# How a minibinder sits on dihydrolipoamide dehydrogenase

The starting design, a 76-residue minibinder, paired its first strand with a strand of dihydrolipoamide dehydrogenase from Pseudomonadota. Its third helix lay across the neighbouring surface, and its first helix touched a target loop. All structures and binding outcomes here were computed, not measured.

Target sequence: MIYTDPEIAWVGKTEEQLKAEGVEYKKGTSGFGANGRALAMGKAKGTVKVLADAKTDRILGVHMIGPVVSELVTEGVTALEFFASSEDIARIIHAHPTLSEVVHEAALAADKRALHG

Starting binder: SNPPVVIIRLTIEQLRETPEAALNDEALDAQVDRLMRVAPIEVEGGSLSPAELRERMKTTLREMRPFIIEYLEEIQ

Here is the predicted structure of the unmutated complex.
């Protein structure tokens, strides 16, 4: 097993940026601590945060800390590039057990936040 | 075009320094300066000037502070 230094990876906007722009947003977070693949690898540390527009549900940013998050951030890039919603990501099957399930859970958490209407 | 992606690889020591640095703007500037000199940083899907990269790193590390602390507590 090869051990790597921790990584921080992100795409899109921060909460500070969204607040400054007057954008109402929701967020979901999920940790690697309950992820079966992360536990099997001995790397069950870290967090994924998904930010979505509160009105449209469009993903606005994805932020990650953990081992190997440089590999996971591409799902966030793809989501932003194609104007995906948190619901879109939440509804996509993620293979089990994989680290990508942390991104899935974070999107699901964002999708389950209180919505207007 | 694609939104920029930023990836930073940090040593544990560099990561440990970051939450305290993120408590004030001058300390965070200094920490980001150090990281930009010595840490592997990848920027993909666009271009960022050094000033833009610095500002994005500052904002992100400030917001990620609670998650960095949690990460560090898990490895103690």
């Amino acid at each position: 097993m090869i051990y790597t230094d921790p990584e921080i990876a992100w795409v899109g906007k921060t909460e500070e940026q969204l607040k400054a722009e007057g954008v109402e947003y929701k967020k979901g977070t999920s940790g690697f601590g309950a992820n079966g693949r992360a536990l099997a690898m001995g790397k069950a540390k870290g967090t994924v945060k998904v930010l979505a527009d509160a009105k449209t549900d469009r993903i606005l940013g994805v932020h990650m800390i953990g081992p190997v998050v440089s590999e996971l951030v591409t799902e966030g890039v793809t989501a932003l590039e194609f104007f995906a919603s948190s619901e879109d990501i939440a509804r996509i099957i993620h293979a089990h057990p994989t680290l990508s399930e942390v991104v899935h859970e974070a999107a699901l958490a964002a999708d389950k936040r209180a919505l207007h209407g | 075009s694609n939104p920029p992606v930023v990836i930073i690889r940090l040593t544990i020591e560099q990561l440990r320094e970051t939450p305290e640095a993120a408590l004030n703007d001058e300390a965070l500037d200094a920490q980001v300066d150090r990281l930009m000199r010595v840490a592997p940083i990848e920027v993909e899907g666009g271009s960022l000037s050094p000033a833009e990269l610095r500002e994005r790193m500052k904002t992100t590390l400030r917001e990620m502070r609670p998650f960095i602390i949690e990460y560090l507590e898990e490895i103690q």

Each step made replacements in the best design so far, and all replaced residues belong to the binder.

## The helical face and its surroundings

Step 1 combined L15T, T60Y and E63D. L15 had rested on target P6 and I65, T60 had hydrogen-bonded to target W10, and E63 to the backbone of target E15 and E16. The mutant was predicted to bind far less avidly than the start. Y60 reached target W10, T14 and H63, but T15 left its hydrophobic patch, and D63 traded the backbone bonds for one to target T14. Either loss could have hurt.

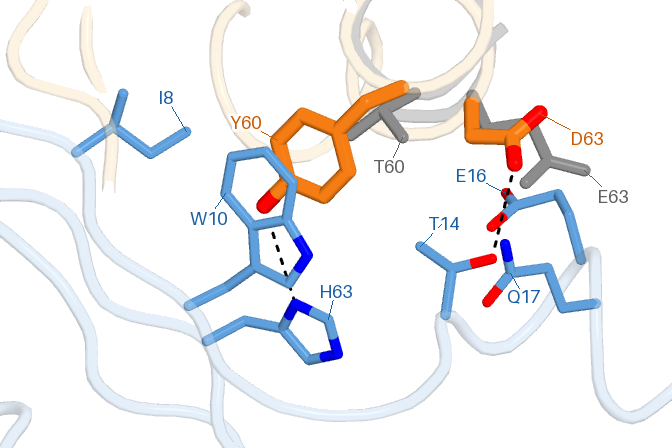
E63D and T60Y near target W10, T14 and H63, with the old binder overlaid on the new pose (old side chains gray, new orange, target blue). Each close-up shows one of several predicted models, with close polar atoms joined by dashes; some don't hold up in repeat predictions, and the text doesn't count them.

Step 2 tried P3E, L15F and E63Q. P3 had touched target L80, L15 target P6 and I65, and E63 target T14 through E16. This variant was expected to bind much less tightly than the start. It could not be placed reliably, so no contacts explained why.

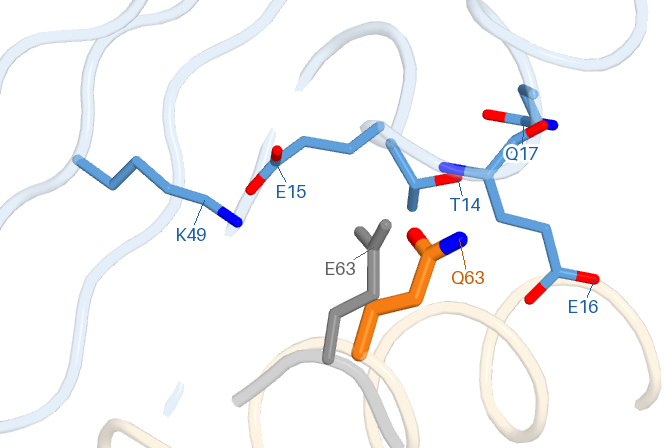
E63Q, laid onto the earlier pose, near target T14, E15 and E16.

Step 3 made E63Q, F67Q and E74F. Beyond E63's backbone bonds, F67 had lain against target T47 and K49, and E74 against target K45. With these replacements in, the start remained the better predicted binder. Q63 gained bonds to target K49 and H63 but lost the one to E16, Q67 kept only target T47, and F74 stayed on target K45. Removing the ring at 67 plausibly cost useful packing.

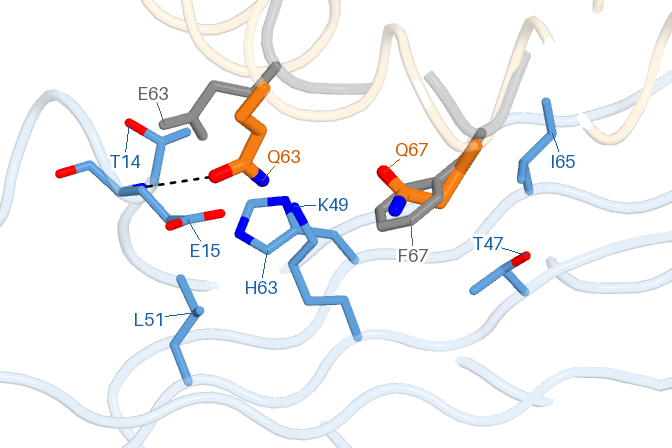
E63Q and F67Q with target E15, T47, K49 and H63.

Step 4 brought L15I, L61I and E74R. L15 had covered target P6 and I65, L61 had grazed target I8, and E74 had met target K45. On the prediction, I'd call this a heavy loser. No dependable binding arrangement emerged, leaving the cause open.

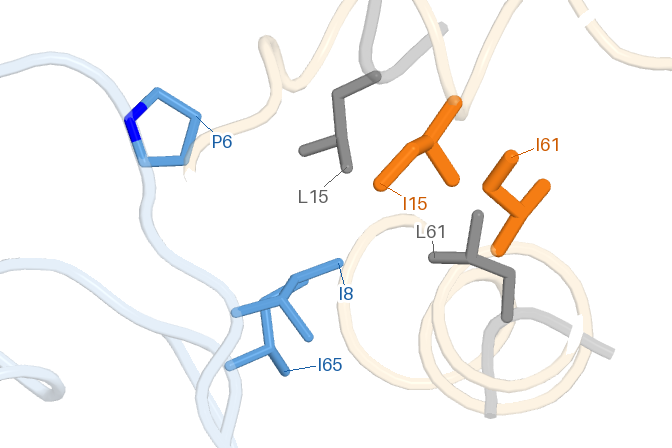
L15I and L61I, laid onto the earlier pose, beside target P6, I8 and I65.

Step 5 introduced I7M, E63R and I68M. I7 had contacted target S70, E63 target T14 through E16, and I68 target I8 and I65. When these were applied, computed binding went down sharply. The placement was uncertain, though arginine would presumably be unwelcome near target K49 and the start of a helix, where exposed backbone NH groups favor negative charge.

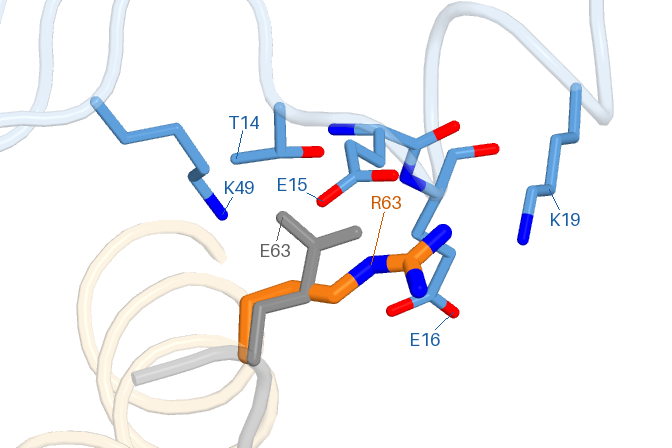
E63R near target E15, E16 and K49.

Step 6 combined L15A, E70I and Y71L. L15 had sat on target P6 and I65, E70 had brushed target T47, and Y71 had spanned target P6, K45, G46, I65 and G66. The mutant was predicted to bind far less avidly than the start. A15 kept only target P6, I70 found no lasting partner, and L71 lost both target glycines. The smaller side chains at 15 and 71 probably underfilled their shared patch.

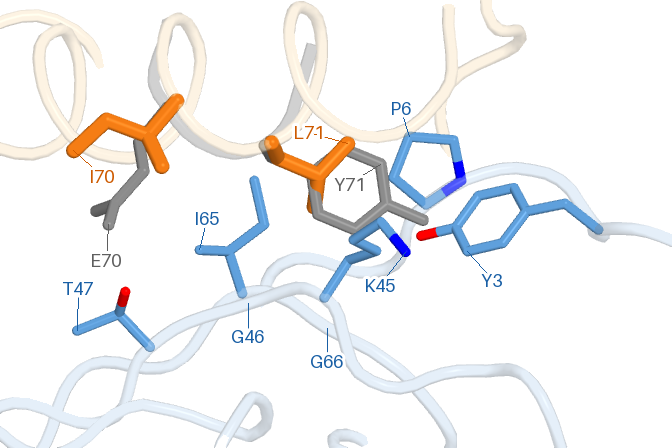
Y71L and E70I with target P6, K45, T47 and I65.

## The paired strand and the helix beside it

Step 7 made V5S, E44R and F67Y. V5 had nestled among target V11, V73 and V77, E44 had lacked a steady partner, and F67 had covered target T47 and K49. This variant was predicted to bind more tightly and became the best design so far. R44 hydrogen-bonded to the backbone of target S70, Y67 added target T29, and S5 retained only target V11. The added reach at 44 and 67 may have outweighed the lost packing, but no replacement was tested alone.

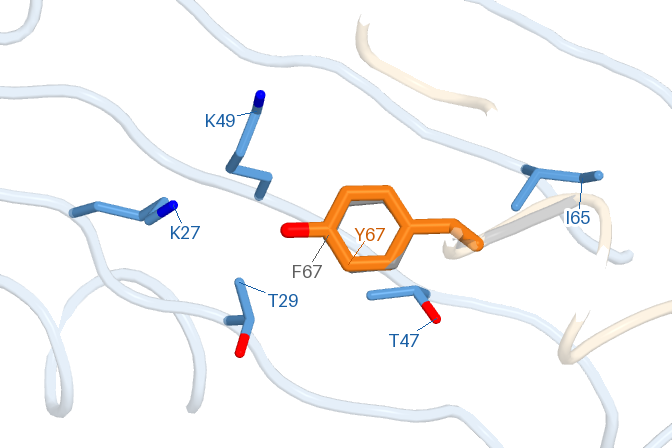
F67Y beside target T29, T47 and K49.

Step 8 tried I7T, I8N and R9F. I7 had touched target S70, binder I8 had paired backbones with target I8, and R9 had made a salt bridge to target E7 and a hydrogen bond to target S70. The best design so far remained much the better predicted binder. The pose shifted: N8 paired with target W10, F9 lay on target A9 and S70, and T7 made only glancing contact. The strand had apparently slipped out of register.

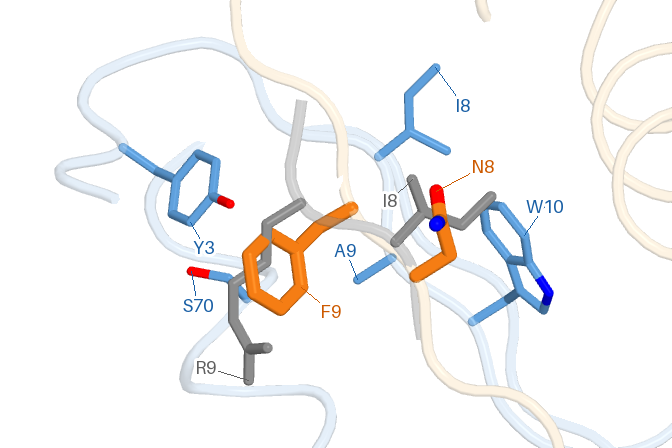
R9F and I8N near target A9, W10 and S70, with the old binder overlaid on the new pose.

Step 9 brought I7L, R9F and R56V. I7 had met target S70, R9 target E7 and S70, and R56 had skimmed target W10 and G12. I'd call the set a big loser for modelled binding. L7 added target A9 and V56 settled against target W10, while F9 merely leaned on target E7. Losing arginine's salt bridge and hydrogen bond was a likely contributor.

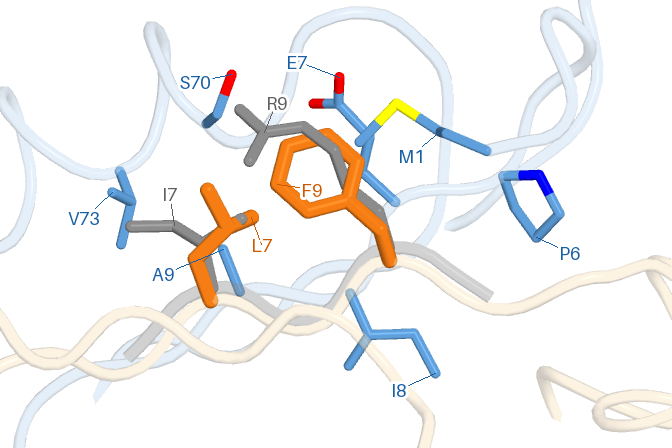
I7L and R9F with target E7, A9 and S70.

Step 10 introduced I8V, L10F and R56S. Binder I8 and L10 had paired backbones with target I8 and P6, respectively, while R56 had hardly reached target W10. With these applied, predicted binding went up, and this became the best design so far. V8 and F10 preserved the pairing, and S56 hydrogen-bonded to target W10. That bond may have helped, as may a better hydrophobic fit along the strand; the effects were not separated.

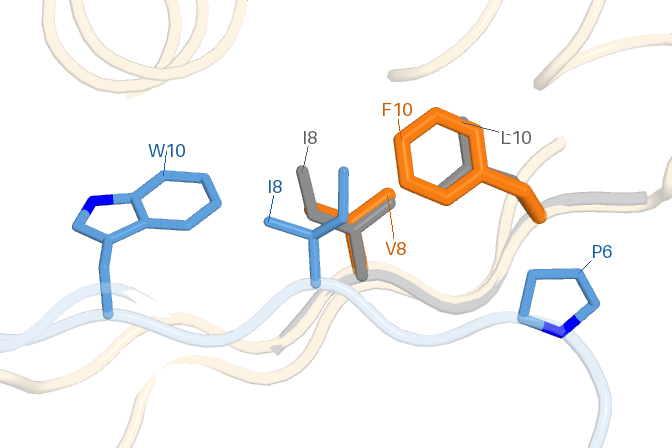
I8V and L10F against target P6, I8 and W10.

Step 11 combined S56E, T59A and I75V. S56 had bonded to target W10, T59 had touched target E16, and I75 target K45. The mutant was expected to bind about as well as the best design so far and was not carried forward. E56 and V75 kept those partners, while A59 only grazed target T14 and Q17. These positions seemed fairly tolerant.

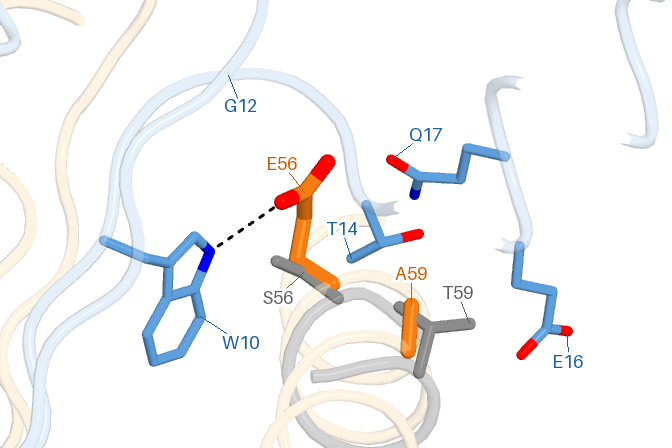
S56E and T59A near target W10, T14 and E16.

Step 12 made S5N, V6I and I7L. S5 had contacted target V11, V6 had paired backbones with target W10, and I7 had met target S70. This variant was predicted to bind much less tightly than the best design so far. N5 bonded to target E81 and L7 moved to target V73, but backbone pairing vanished at binder positions 6, 8 and 10. The new contacts probably could not compensate for an unzipped strand.

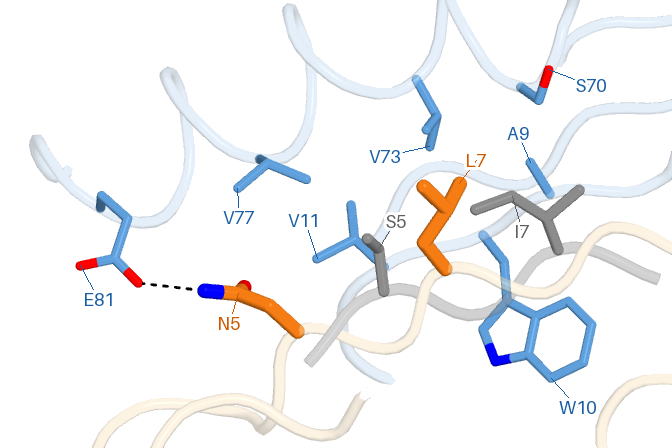
S5N and I7L with target V11, S70, V73 and E81.

## The polar rim and the middle of the third helix

Step 13 tried R44T, M57L and E63H. R44 had bonded to target S70, M57 had rested on target W10, and E63 had supplemented its backbone bonds with a salt bridge to target K49. The best design so far stayed the better predicted binder. L57 kept its partner, but T44 lost steady contact, and binder H63 gave up the salt bridge and the bond to target E16. Those polar losses were the likeliest cause.

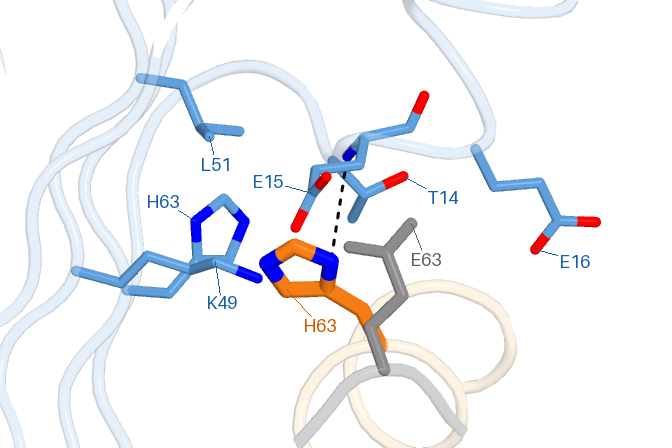
E63H among target T14, E15, K49 and H63.

Step 14 brought N2S, L15A and E70S. N2 had hydrogen-bonded to target E81, L15 had covered target P6 and I65, and E70 had brushed target T47. I'd call this a severe loser for computed binding. S2 still bonded to target E81 and added L80, whereas neither A15 nor S70 held a steady contact. The missing leucine was the main suspect, since alanine offers little surface to bury.

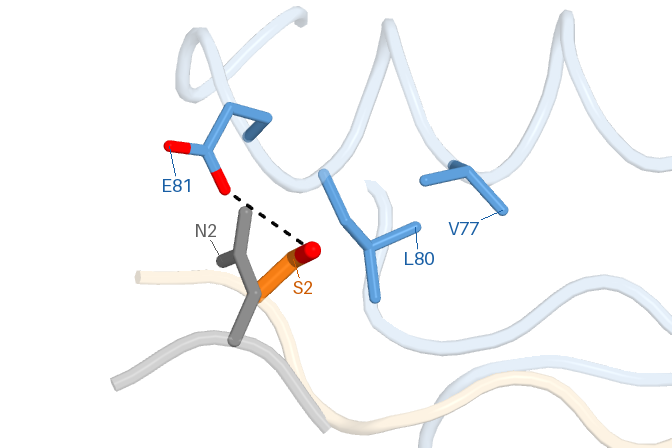
N2S beside target V77, L80 and E81.

Step 15 introduced I7L, Y67W and Y71K. I7 had touched target S70, Y67 target T29, T47 and K49, and Y71 target P6, K45 and I65. With these applied, predicted binding fell steeply. The complex was too uncertain to read contacts from, although a lysine at 71 might have been repelled by target K45.

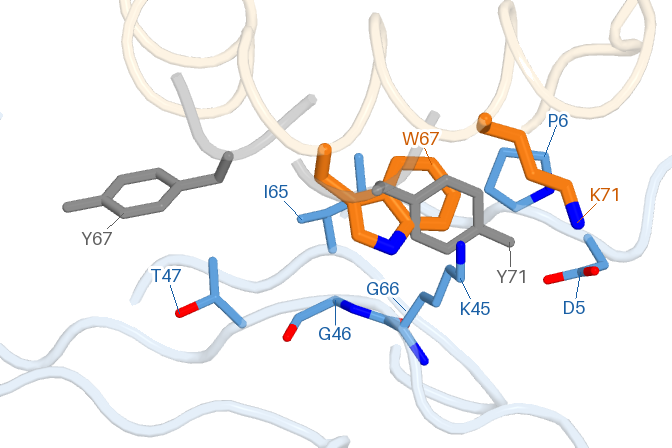
Y67W and Y71K near target P6, K45, T47 and I65.

Step 16 combined I7L, E63L and M64S. I7 had met target S70, E63 target T14 through E16 and K49, and binder M64 had lain across target H63, M64 and I65. The mutant was expected to bind far less avidly than the best design so far. No trustworthy placement showed why, but leucine cannot make glutamate's polar bonds, and serine fills much less space than methionine.

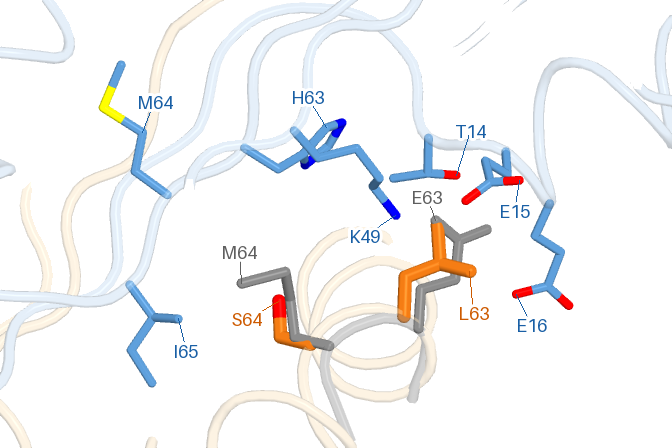
E63L and M64S with target E15, K49, H63, M64 and I65.

Step 17 made S5Y, R44N and E63N. S5 had touched target V11, R44 had bonded to target S70, and E63 to target E15, E16 and K49. This variant was predicted to bind much less tightly than the best design so far. Y5 added target V77, N44 had no lasting partner, and N63 hydrogen-bonded to target K49 but lost the backbone bonds. Both asparagines were perhaps too short, besides being uncharged.

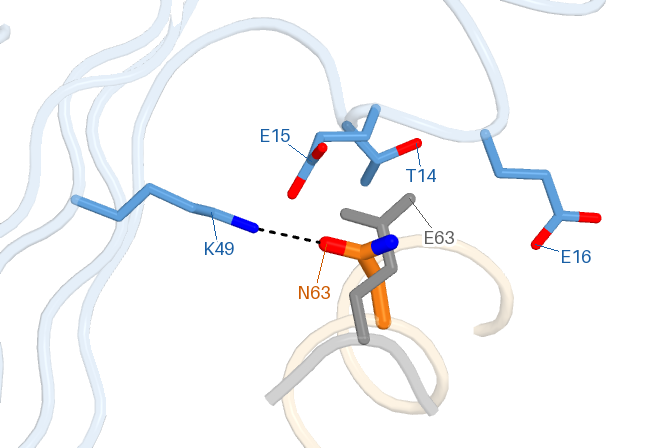
E63N near target T14, E15, E16 and K49.

Step 18 tried S56T, R62K and Y67K. S56 had bonded to target W10, R62 had formed a salt bridge with target E16, and Y67 had covered target T29, T47 and K49. The best design so far remained by far the better predicted binder. T56 kept its bond, but K62 lost the bridge and K67 touched only target T47. Lysine apparently supplied neither arginine's geometry nor tyrosine's broad face.

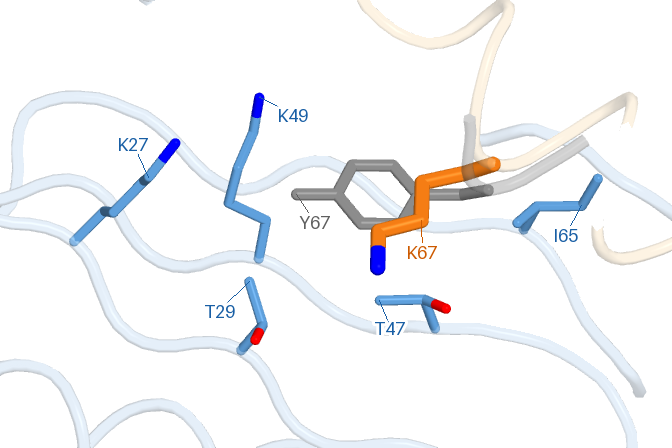
Y67K beside target T29, T47 and K49.

## The interface as a whole

The best predicted binder overall came from step 10 and carried V5S, I8V, L10F, E44R, R56S and F67Y.

Final binder: SNPPSVIVRFTIEQLRETPEAALNDEALDAQVDRLMRVAPIEVRGGSLSPAELRESMKTTLREMRPYIIEYLEEIQ

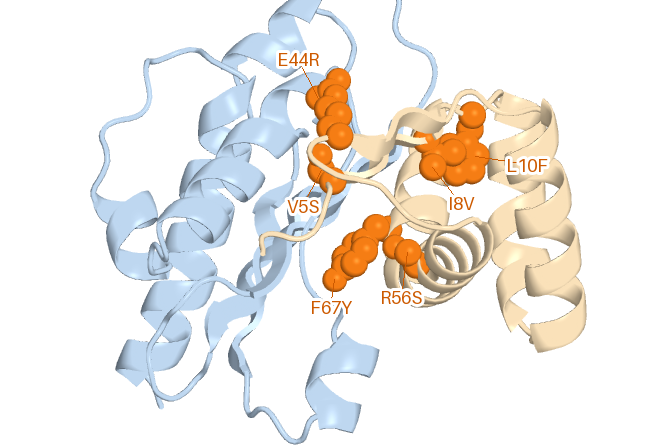
The final complex, with the target pale blue, the binder pale orange and side chains that differ from the start as orange spheres.

Because replacements always came in groups, preferences at single positions are inferences. The predictions favor an intact strand, with hydrophobic binder residues at 6, 8 and 10 pairing backbones with target W10, I8 and P6. Around it, they favor isoleucine at 7, leucine at 15 and tyrosine at 71 over target P6 and I65, methionine at 64, and tyrosine at 67 across target T29, T47 and K49.

For polar contacts, they favor arginines at binder positions 9, 44 and 62, facing target E7, S70 and E16, and a hydrogen-bond acceptor at 56 for target W10. At 63 they favor glutamate, which reached both target K49 and the backbone of target E15 and E16.

They argue against disturbing the strand pairing or trading the rings at 67 and 71 for nonaromatic side chains. Binder I7, L15 and E63 call for particular caution, since every variant that replaced one of them was predicted to bind worse.